Tuning an antibody against a bacterial sugar transporter subunit

The target is subunit IIA of a bacterial PTS lactose/cellobiose transporter, part of a system that phosphorylates sugars as it imports them. The binder is an antibody Fv, a pair of heavy and light variable domains.

Target sequence: MFADEELVMELLVNAGQARSDAMEAIRCAGQKDWQGATQLMASSESACLQAHKIQTALISQDEGCGKIKVNLILIHAQDHLMNAILCQDLAREIISLRKELHA

Starting design: VH: QVQLQQSGAEVKKPGESLKISCKGSGYGSSLFRRGWVRQMPGKGLEWMGIINPLNSVSRYSPSFQGQVTISADKSISTAYMQWSSLKASDTAMYYCARVIEVFDEFGGIYSPYALDIWGQGTMVTVSS VL: DIQMTQSPSTLSASVGDRVTITCRASQSIDDELAWYQQKPGKAPKLLIYQASNLLSGVPSRFSGSESGTEFTLTISSLQPDDFATYYCQQGYYSSRTFGQGTKLEIK

Computed backbone of the complex, before any changes:
């Protein structure tokens, strides 16, 4: 069976918001807004947590044996989640670097 | 398809509390962030803040931090703005709007923080 | 904080004219600039996001461009429906500042 389209859309939206918040946190660090950077990274992590809950639900339904039919929108949503996670990791490093530069 | 309906006009006295609402309808209305914009009589637009109804995280423009509280209830697709103690200087039109979400060239959803769907506005008048 | 300065504050023009409105950011905002139209007694309406992307349903006579920190809204052939106040807004940083507005009036 195909994954529920609403779940896939929610996964995509949360992944996009996670990425957006991480990028804005970098911008806050560039403005020396360290509290804003911390708040936005926390918001990014919250969005990723929501996306992970959806991903976990899909993995459970698949049972490791392909019960969920993969389509392009599902693959795309997963790609964006992975990109958001990488973006978070890099944002933490960039924020740390900017903090060191302004110390 | 998405529409935002704001609560009706309010006439209040200084010191009173107030909570105004912004209800979304249509597909996906509960997924997207809401921004709040103030317009004082005869003046321009002012960004007040934003809320993500999925996780209830809000962020405020520095000039409005501590002046208002922005909240949301995802189950009814509604965002709120609250004052604990109104001032005459709070007299203004208050707009709620959806933050646009677009597909980028890579096919992801991102937000350029522009407001594509607006509520009709809530006029708040604070006078003795 | 990022200031957005619009010019002119008021612009008089006739139907059919080509008009331009400019908006200058106090620092780099990349392309994160939106343009809005507001008529008296109405909510603002988004025209353009990311400096040059026309929102679906907005007439093609509207266009946006950027050069450094200067952004331009152009109406190629002014129509009666276009007399309104126009605002720019930066979406780059969390203050998301609006310009002070440009009132476009009939000559």
């Amino acid at each position: 069976m195909f994954a529920d389209e609403e779940l896939v859309m929610e996964l995509l939206v949360n992944a996009g918001q996670a990425r957006s918040d991480a990028m804005e946190a970098i911008r806050c660090a560039g403005q020396k807004d360290w509290q804003g950077a911390t708040q936005l990274m926390a918001s990014s992590e919250s969005a990723c947590l929501q996306a992970h809950k959806i991903q976990t639900a899909l993995i459970s339904q698949d049972e490791g044996c392909g019960k969920i039919k993969v389509n392009l929108i599902l693959i795309h949503a997963q790609d964006h989640l992975m990109n958001a996670i990488l973006c978070q990791d890099l944002a933490r490093e960039i924020i740390s670097l900017r903090k060191e530069l302004h110390a | 398809q998405v529409q935002l309906q704001q609560s009706g006009a309010e006439v209040k006295k200084p010191g009173e509390s107030l909570k105004i609402s912004c209800k979304g309808s249509g597909y996906g209305s509960s997924l997207f962030r809401r921004g709040w914009v103030r317009q004082m009589p005869g003046k321009g637009l002012e960004w007040m803040g934003i809320i993500n109804p999925l996780n209830s995280v809000s962020r405020y423009s520095p000039s409005f931090q501590g002046q208002v509280t922005i909240s949301a209830d995802k189950s009814i697709s509604t965002a709120y703005m609250q004052w604990s103690s109104l001032k005459a200087s709070d007299t203004a039109m208050y707009y709620c709007a959806r933050v646009i979400e677009v597909f980028d060239e890579f096919g992801g959803i991102y937000s350029p923080y522009a407001l594509d769907i607006w509520g009709q506005g809530t006029m708040v008048t604070v006078s003795s | 904080d990022i200031q957005m300065t619009q010019s002119p504050s008021t612009l008089s023009a006739s139907v059919g004219d080509r008009v331009t409105i400019t908006c200058r950011a106090s620092q780099s905002i990349d392309d994160e600039l939106a343009w809005y139209q507001q008529k008296p007694g109405k909510a603002p309406k988004l025209l353009i996001y990311q400096a040059s992307n026309l929102l679906s349903g907005v007439p093609s006579r509207f266009s946006g461009s950027e050069s450094g920190t200067e952004f331009t809204l152009t109406i190629s052939s002014l129509q009666p429906d276009d007399f309104a106040t126009y605002y720019c807004q930066q979406g780059y940083y969390s203050s998301r500042t609006f310009g002070q507005g440009t009132k476009l009036e009939i000559k």

The site is almost entirely helical, taking in residues between E5 and Q50, a loop at D33, and the histidines H76 and H80. Target residues have no prefix, while antibody residues carry H: (heavy) or L: (light) and are numbered sequentially along each chain.

Nothing here is measured in a lab: every structure and outcome is computed. Each trial starts from the best design so far, and its swaps carry forward only if the prediction improves.

The first trial is H:R33H, in CDR-H1, where the arginine lies against Q17 and forms a salt bridge with D21. What's your call: keep, cut, or indifferent?

Result: Cut; predicted binding worsens. The variant has no reliable modelled position on the target. Histidine is shorter and mostly neutral, so it is probably a poor partner for D21.

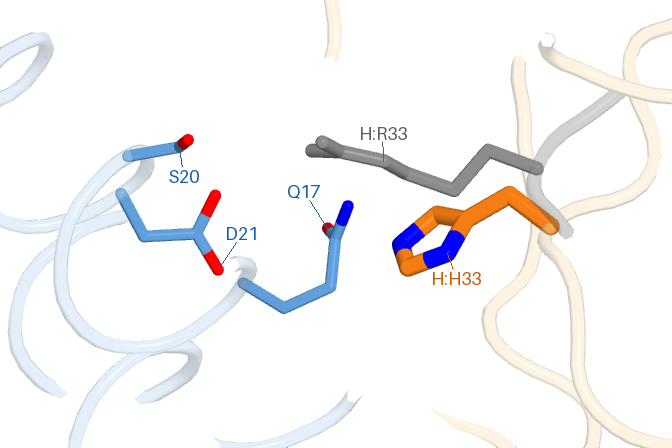
H:R33H beside Q17, S20 and D21, with the old side chain gray, the new one orange and target residues blue. These views use one predicted model apiece and draw its polar contacts as dashes; some don't hold up in repeat predictions, and the text doesn't count them.

In CDR-L3, L:Y93 rests against Q31. Might L:Y93R be expected to bind more poorly?

Result: Yes, far poorer binding is expected. The complex is too uncertain to read contacts from. Losing the flat ring may hurt, as may adding a positive charge near R27.

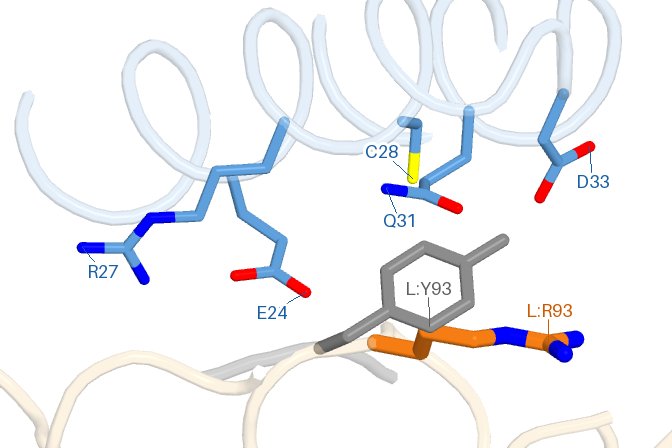
L:Y93R with E24, R27, C28, Q31 and D33.

H:F106Y + H:Y113H changes two CDR-H3 rings. The phenylalanine grazes H76 and H80, and the tyrosine hydrogen bonds to E24. If adopted, would the pair be worth keeping?

Result: Not especially; predicted binding barely changes. H:Y106 makes a backbone hydrogen bond to H80, while H:H113 only skims S20 and E24. The gain and loss may cancel.

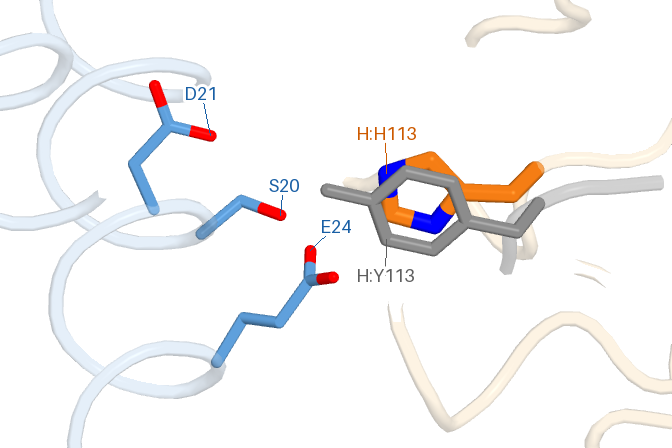
H:Y113H with S20, D21 and E24.

Next is H:I109F + L:S94N. The isoleucine, in CDR-H3, sits against L12, and the serine, in CDR-L3, brushes E24. Keep, cut, or indifferent?

Result: Indifferent; predicted binding is flat. H:F109 settles on G16, H:F103 takes over L12, and H:F32 loses its hold on V13. L:N94 still only brushes E24. The nonpolar contacts seem reshuffled without being improved.

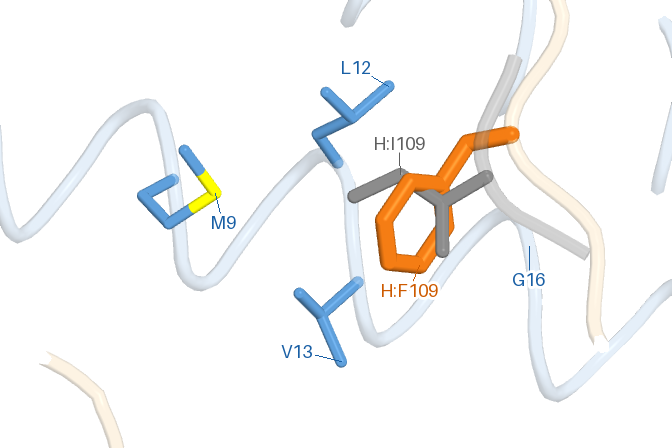
H:I109F with M9, L12, V13 and G16.

The backbone of H:G108 hydrogen bonds to H80, next door to H:I109 on L12. Might H:G108H + H:I109L be expected to bind more poorly?

Result: No; modelled binding is similar. The histidine leans on H80 and hydrogen bonds to N83. The leucine covers L12 and V13, its backbone bonds to H80, and H:F103 also meets L12. The contacts don't explain why this brings no gain.

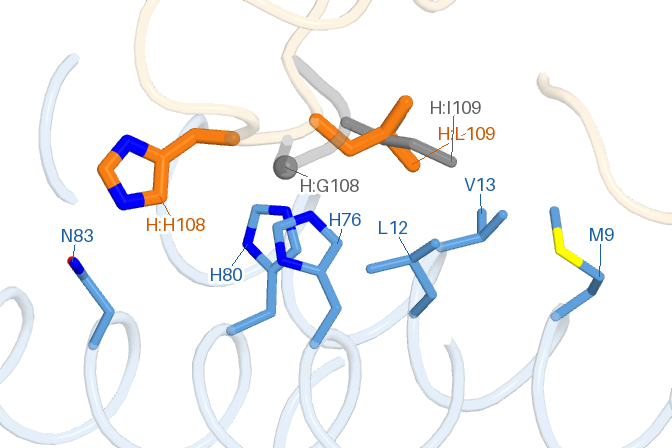
H:G108H + H:I109L with M9, L12, V13, H76, H80 and N83.

H:Y27W + L:Y93F replaces a CDR-H1 tyrosine that skims E6 and M9, along with the tyrosine on Q31. Would this pair be worth keeping?

Result: Not especially; computed binding hardly moves. The tryptophan covers E6 and M9 and hydrogen bonds to E6, and H:F103 reaches L12. L:F93 stays on Q31, which suggests the ring matters more there than the hydroxyl.

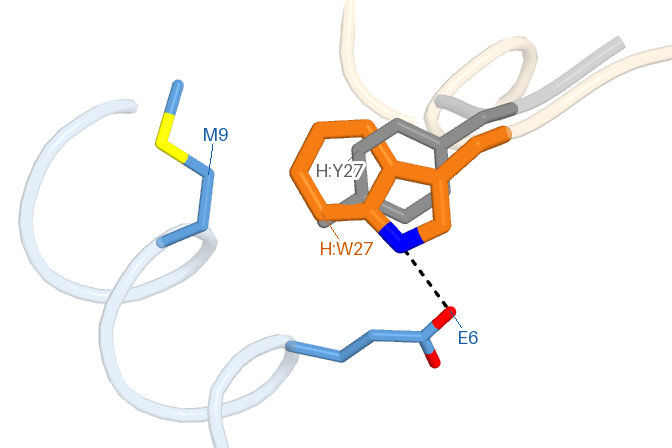
H:Y27W with E6 and M9.

H:R59, in CDR-H2, hydrogen bonds to Q39 and lies against L40, while L:R96, in CDR-L3, forms a salt bridge with E24. Your call on H:R59K + L:R96G: keep, cut, or indifferent?

Result: Cut; predicted binding worsens sharply. No dependable binding arrangement emerges. Glycine cannot pair with E24, and lysine offers fewer hydrogen bonding options than arginine, so either swap could be responsible.

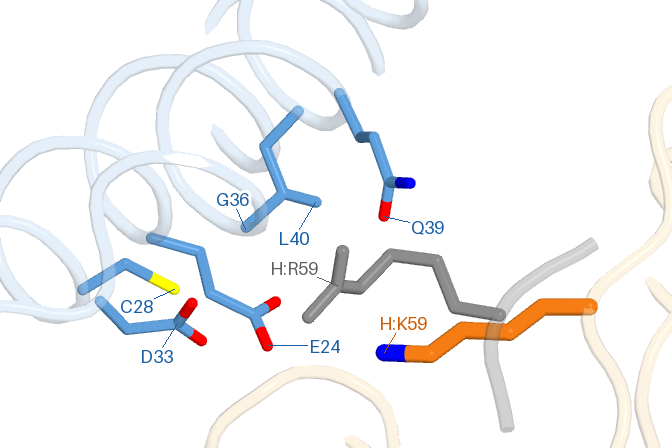
H:R59K with E24, C28, D33, G36, Q39 and L40.

In CDR-H3, H:E101 makes only glancing contact with Q17. Might H:E101M be expected to bind more poorly?

Result: No; it is predicted to bind better, and it becomes the best design so far. The methionine nestles against V13, and H:Y113 presses closer to E24. That is despite losing the H:R33 bridge to D21, the H:L31 backbone bond to Q17 and the H:F32 contact with V13. A flexible nonpolar side chain likely suits this spot better than an unpaired acid facing an acidic target.

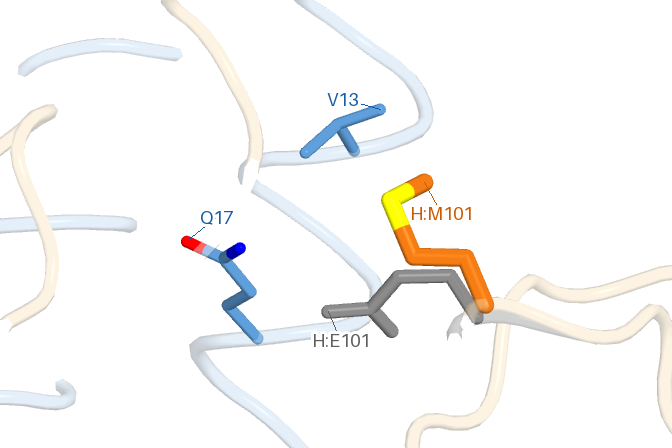
H:E101M with V13 and Q17.

H:R33 now only grazes Q17 and D21, and H:I109 covers L12 and V13. If H:R33K + H:I109L were adopted, would it be worth keeping?

Result: Yes, predicted binding improves, and both swaps carry forward. The lysine lies along Q17 and restores the D21 bridge, while the leucine keeps L12 and V13. H:L31 regains its bond to Q17, H:R59 pairs with D33, and H:M101 shifts from V13 to G16. The H:K74 bridge to E10 and an H:N55 bond to S43 drop out. Recovering D21 is a plausible cause, but neither swap is tested alone.

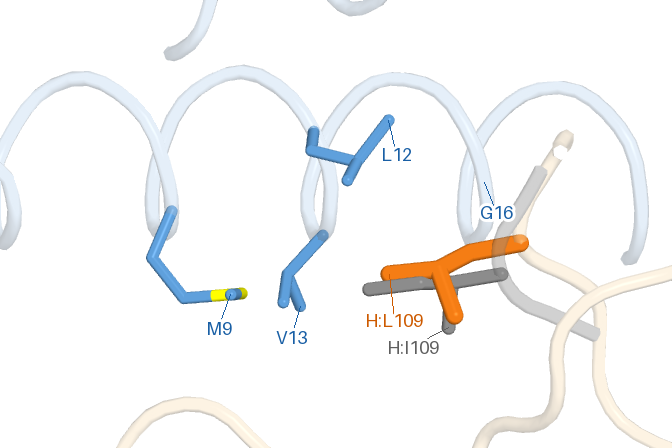
H:I109L with M9, L12, V13 and G16.

H:F106G strips away the ring that hovers near H76 and H80. Keep, cut, or indifferent?

Result: Indifferent; modelled binding is flat. The glycine keeps only faint contact with H80. With tyrosine also tolerated earlier, this side chain appears to contribute little.

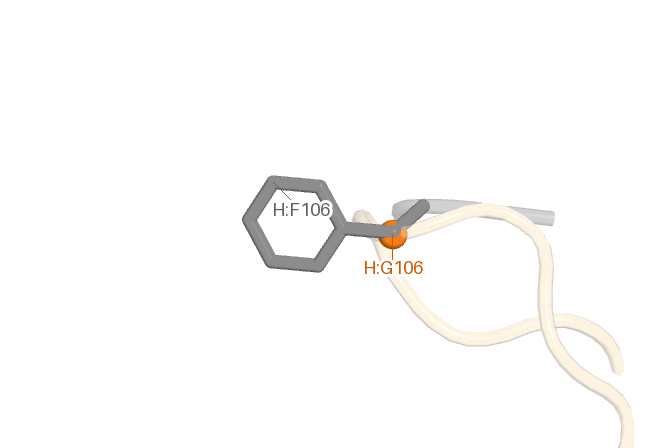
H:F106G, with no target residue close enough to be drawn.

In CDR-H1, H:L31 touches E10 and V13 and bonds to Q17 through its backbone. In CDR-H3, H:D104 forms a salt bridge with R19. Might H:L31Y + H:D104S be expected to bind more poorly?

Result: Yes, poorer binding is expected. The tyrosine preserves the leucine's contacts, and others appear at M9, V13 and S43, but the serine has no steady partner. The lost R19 bridge is the likelier cause, though the pair leaves that open.

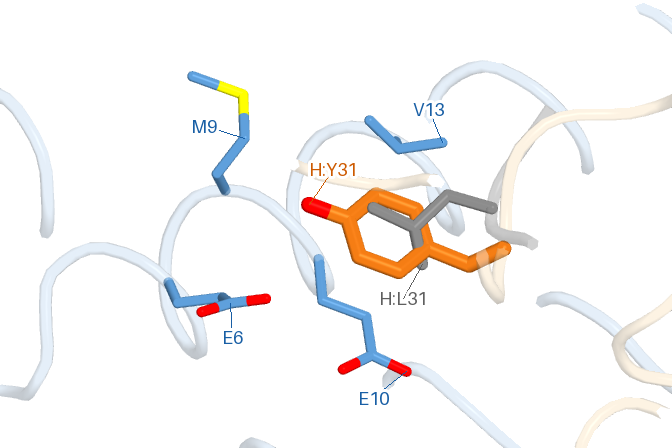
H:L31Y with E6, M9, E10 and V13.

H:K33H + H:S111Q replaces the lysine that meets Q17 and D21, and a CDR-H3 serine whose backbone bonds to S20. Would it be worth keeping?

Result: No, predicted binding declines. The histidine hydrogen bonds to Q17 but gives up D21, and the glutamine only skims V13, Q17 and S20. Among other shifts, H:R59 leaves D33 for D21. Both trials with histidine at H:33 fare worse, hinting at a preference for a long, positive side chain.

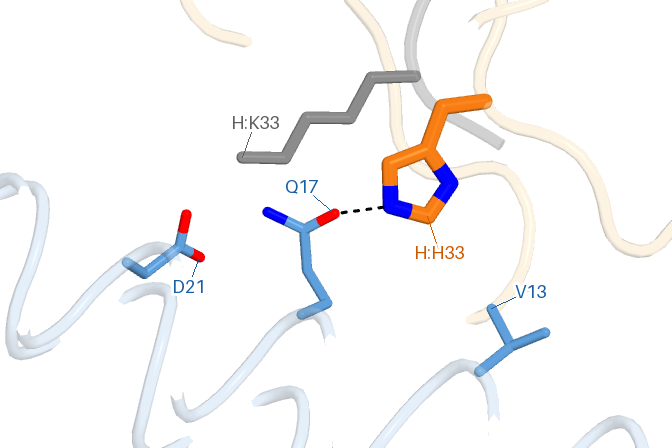
H:K33H with V13, Q17 and D21.

The backbone of H:G107, in CDR-H3, hydrogen bonds to H76 and H80, and L:R96 still pairs with E24. Keep, cut, or indifferent on H:G107L + L:R96I?

Result: Cut; predicted binding falls steeply. The antibody's placement is too doubtful to interpret. Leucine may disturb a turn that relies on glycine's flexibility, and isoleucine cannot pair with E24. Both trials that remove L:R96 end this way, although each includes another swap.

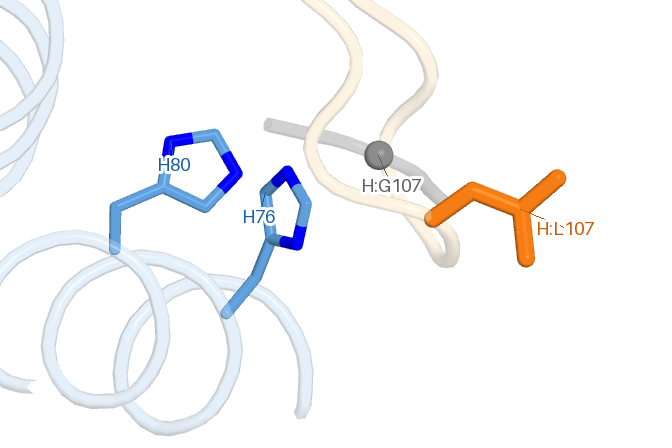
H:G107L with H76 and H80.

In CDR-H2, H:S58 hydrogen bonds to Q39 through its backbone. Might H:S58M be expected to bind more poorly?

Result: No; computed binding is similar. The methionine just brushes Q39, and the links from H:N55 to S43 and from H:R59 to E24 disappear. The contacts don't explain why these losses cost so little.

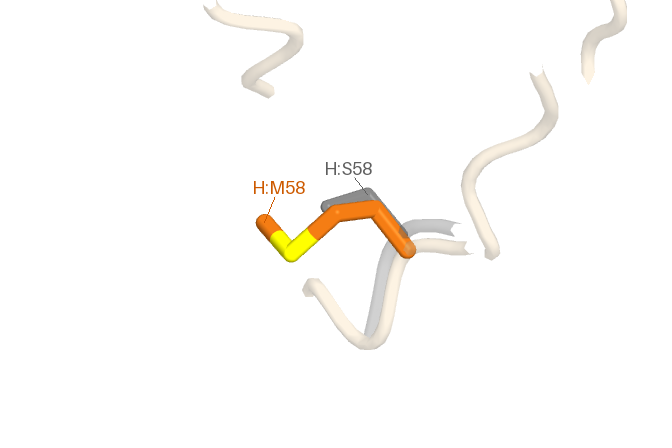
H:S58M, with no target residue near enough to show.

H:G28, in CDR-H1, has no steady target contact, while H:N55, in CDR-H2, hydrogen bonds to S43 and S46. Would H:G28L + H:N55D be worth keeping?

Result: Yes, modelled binding improves, making this the best design so far. The leucine and neighboring H:Y27 close around M9. The aspartate holds S43, and H:L54 settles against S46 and A47. Bonds from H:N52 to Q17 and H:G107 to H76 are lost, as is the H:V57 contact with S43. Extra nonpolar burial may explain the gain, but the two swaps share the credit.

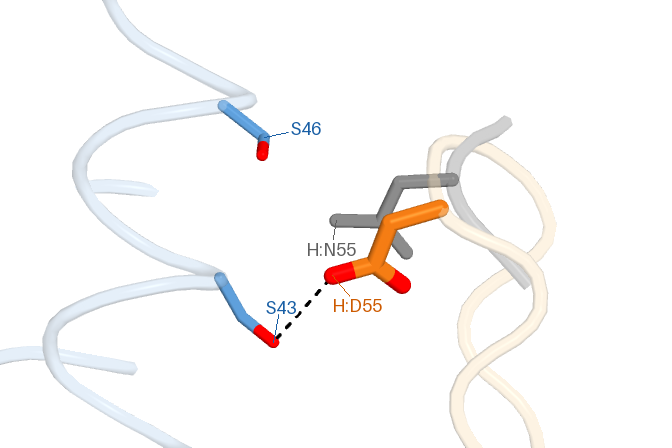
H:N55D with S43 and S46.

In CDR-H3, H:Y110 lies against R19. What's your call on H:Y110F: keep, cut, or indifferent?

Result: Indifferent; predicted binding is flat. Phenylalanine rests on R19 too, so the hydroxyl seems dispensable.

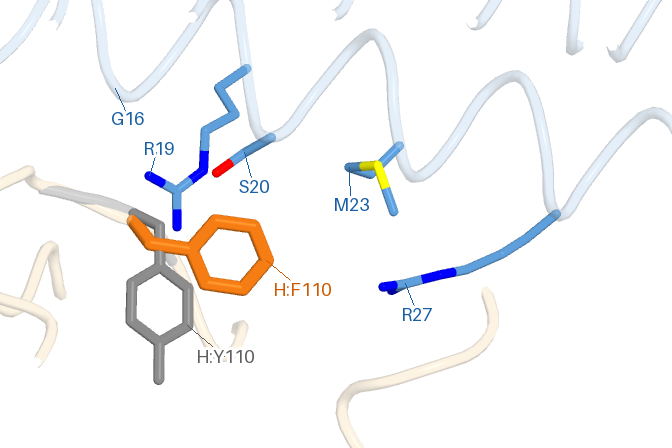
H:Y110F with G16, R19, S20, M23 and R27.

H:F32, in CDR-H1, now only grazes V13 and Q17, and L:S94 hydrogen bonds to E24. Might H:F32A + L:S94T be expected to bind more poorly?

Result: Yes, poorer binding is expected. The alanine just brushes Q17, and the threonine sits near E24 and C28 without the bond. H:M101 slides from G16 and Q17 to V13, and H:D104 loses R19. The phenylalanine may have braced CDR-H3, though the lost E24 bond could also matter.

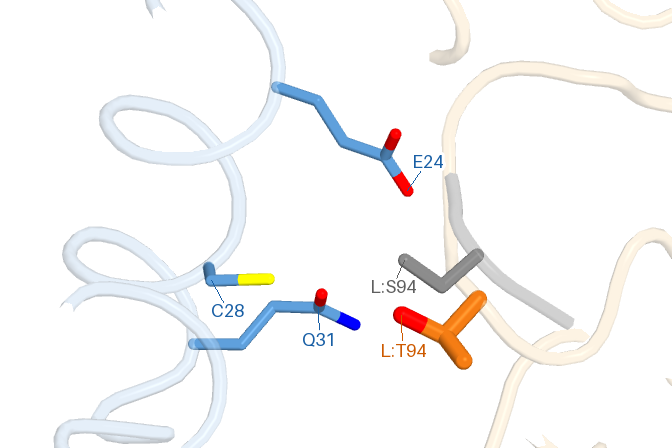
L:S94T with E24, C28 and Q31.

The best design overall carries H:G28L + H:R33K + H:N55D + H:E101M + H:I109L. It is predicted to bind far better than the start, with moderate confidence in its modelled interface.

Final design: VH: QVQLQQSGAEVKKPGESLKISCKGSGYLSSLFKRGWVRQMPGKGLEWMGIINPLDSVSRYSPSFQGQVTISADKSISTAYMQWSSLKASDTAMYYCARVIMVFDEFGGLYSPYALDIWGQGTMVTVSS VL: DIQMTQSPSTLSASVGDRVTITCRASQSIDDELAWYQQKPGKAPKLLIYQASNLLSGVPSRFSGSESGTEFTLTISSLQPDDFATYYCQQGYYSSRTFGQGTKLEIK

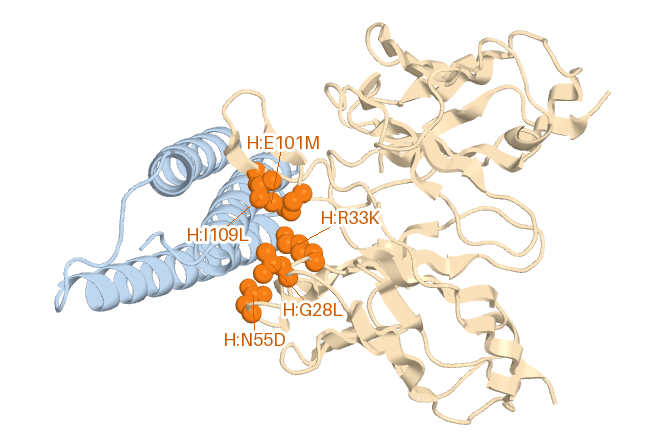
The whole final complex, with the target pale blue, the antibody pale orange and side chains that differ from the start as orange spheres.

For this target, the predictions favor nonpolar cover along M9, L12, V13 and G16, supplied by H:Y27, H:L28, H:L31, H:M101, H:F103 and H:L109. Around that they favor matched charges: lysine at H:33 for D21, arginines at H:59 and L:96 for D33 and E24, and aspartate at H:104 for R19. Aromatic rings suit L:93 against Q31 and H:110 against R19, while small polar residues at H:55 and L:94 bond to S43 and E24. H80 is held by the CDR-H3 backbone, and the side chain at H:106 matters little.

The predictions argue most directly against histidine at H:33, arginine at L:93 and glutamate at H:101. From paired swaps, and so less firmly, they also discourage replacing H:R59, L:R96 or H:D104, enlarging H:G107 or L:S94, and shrinking H:F32.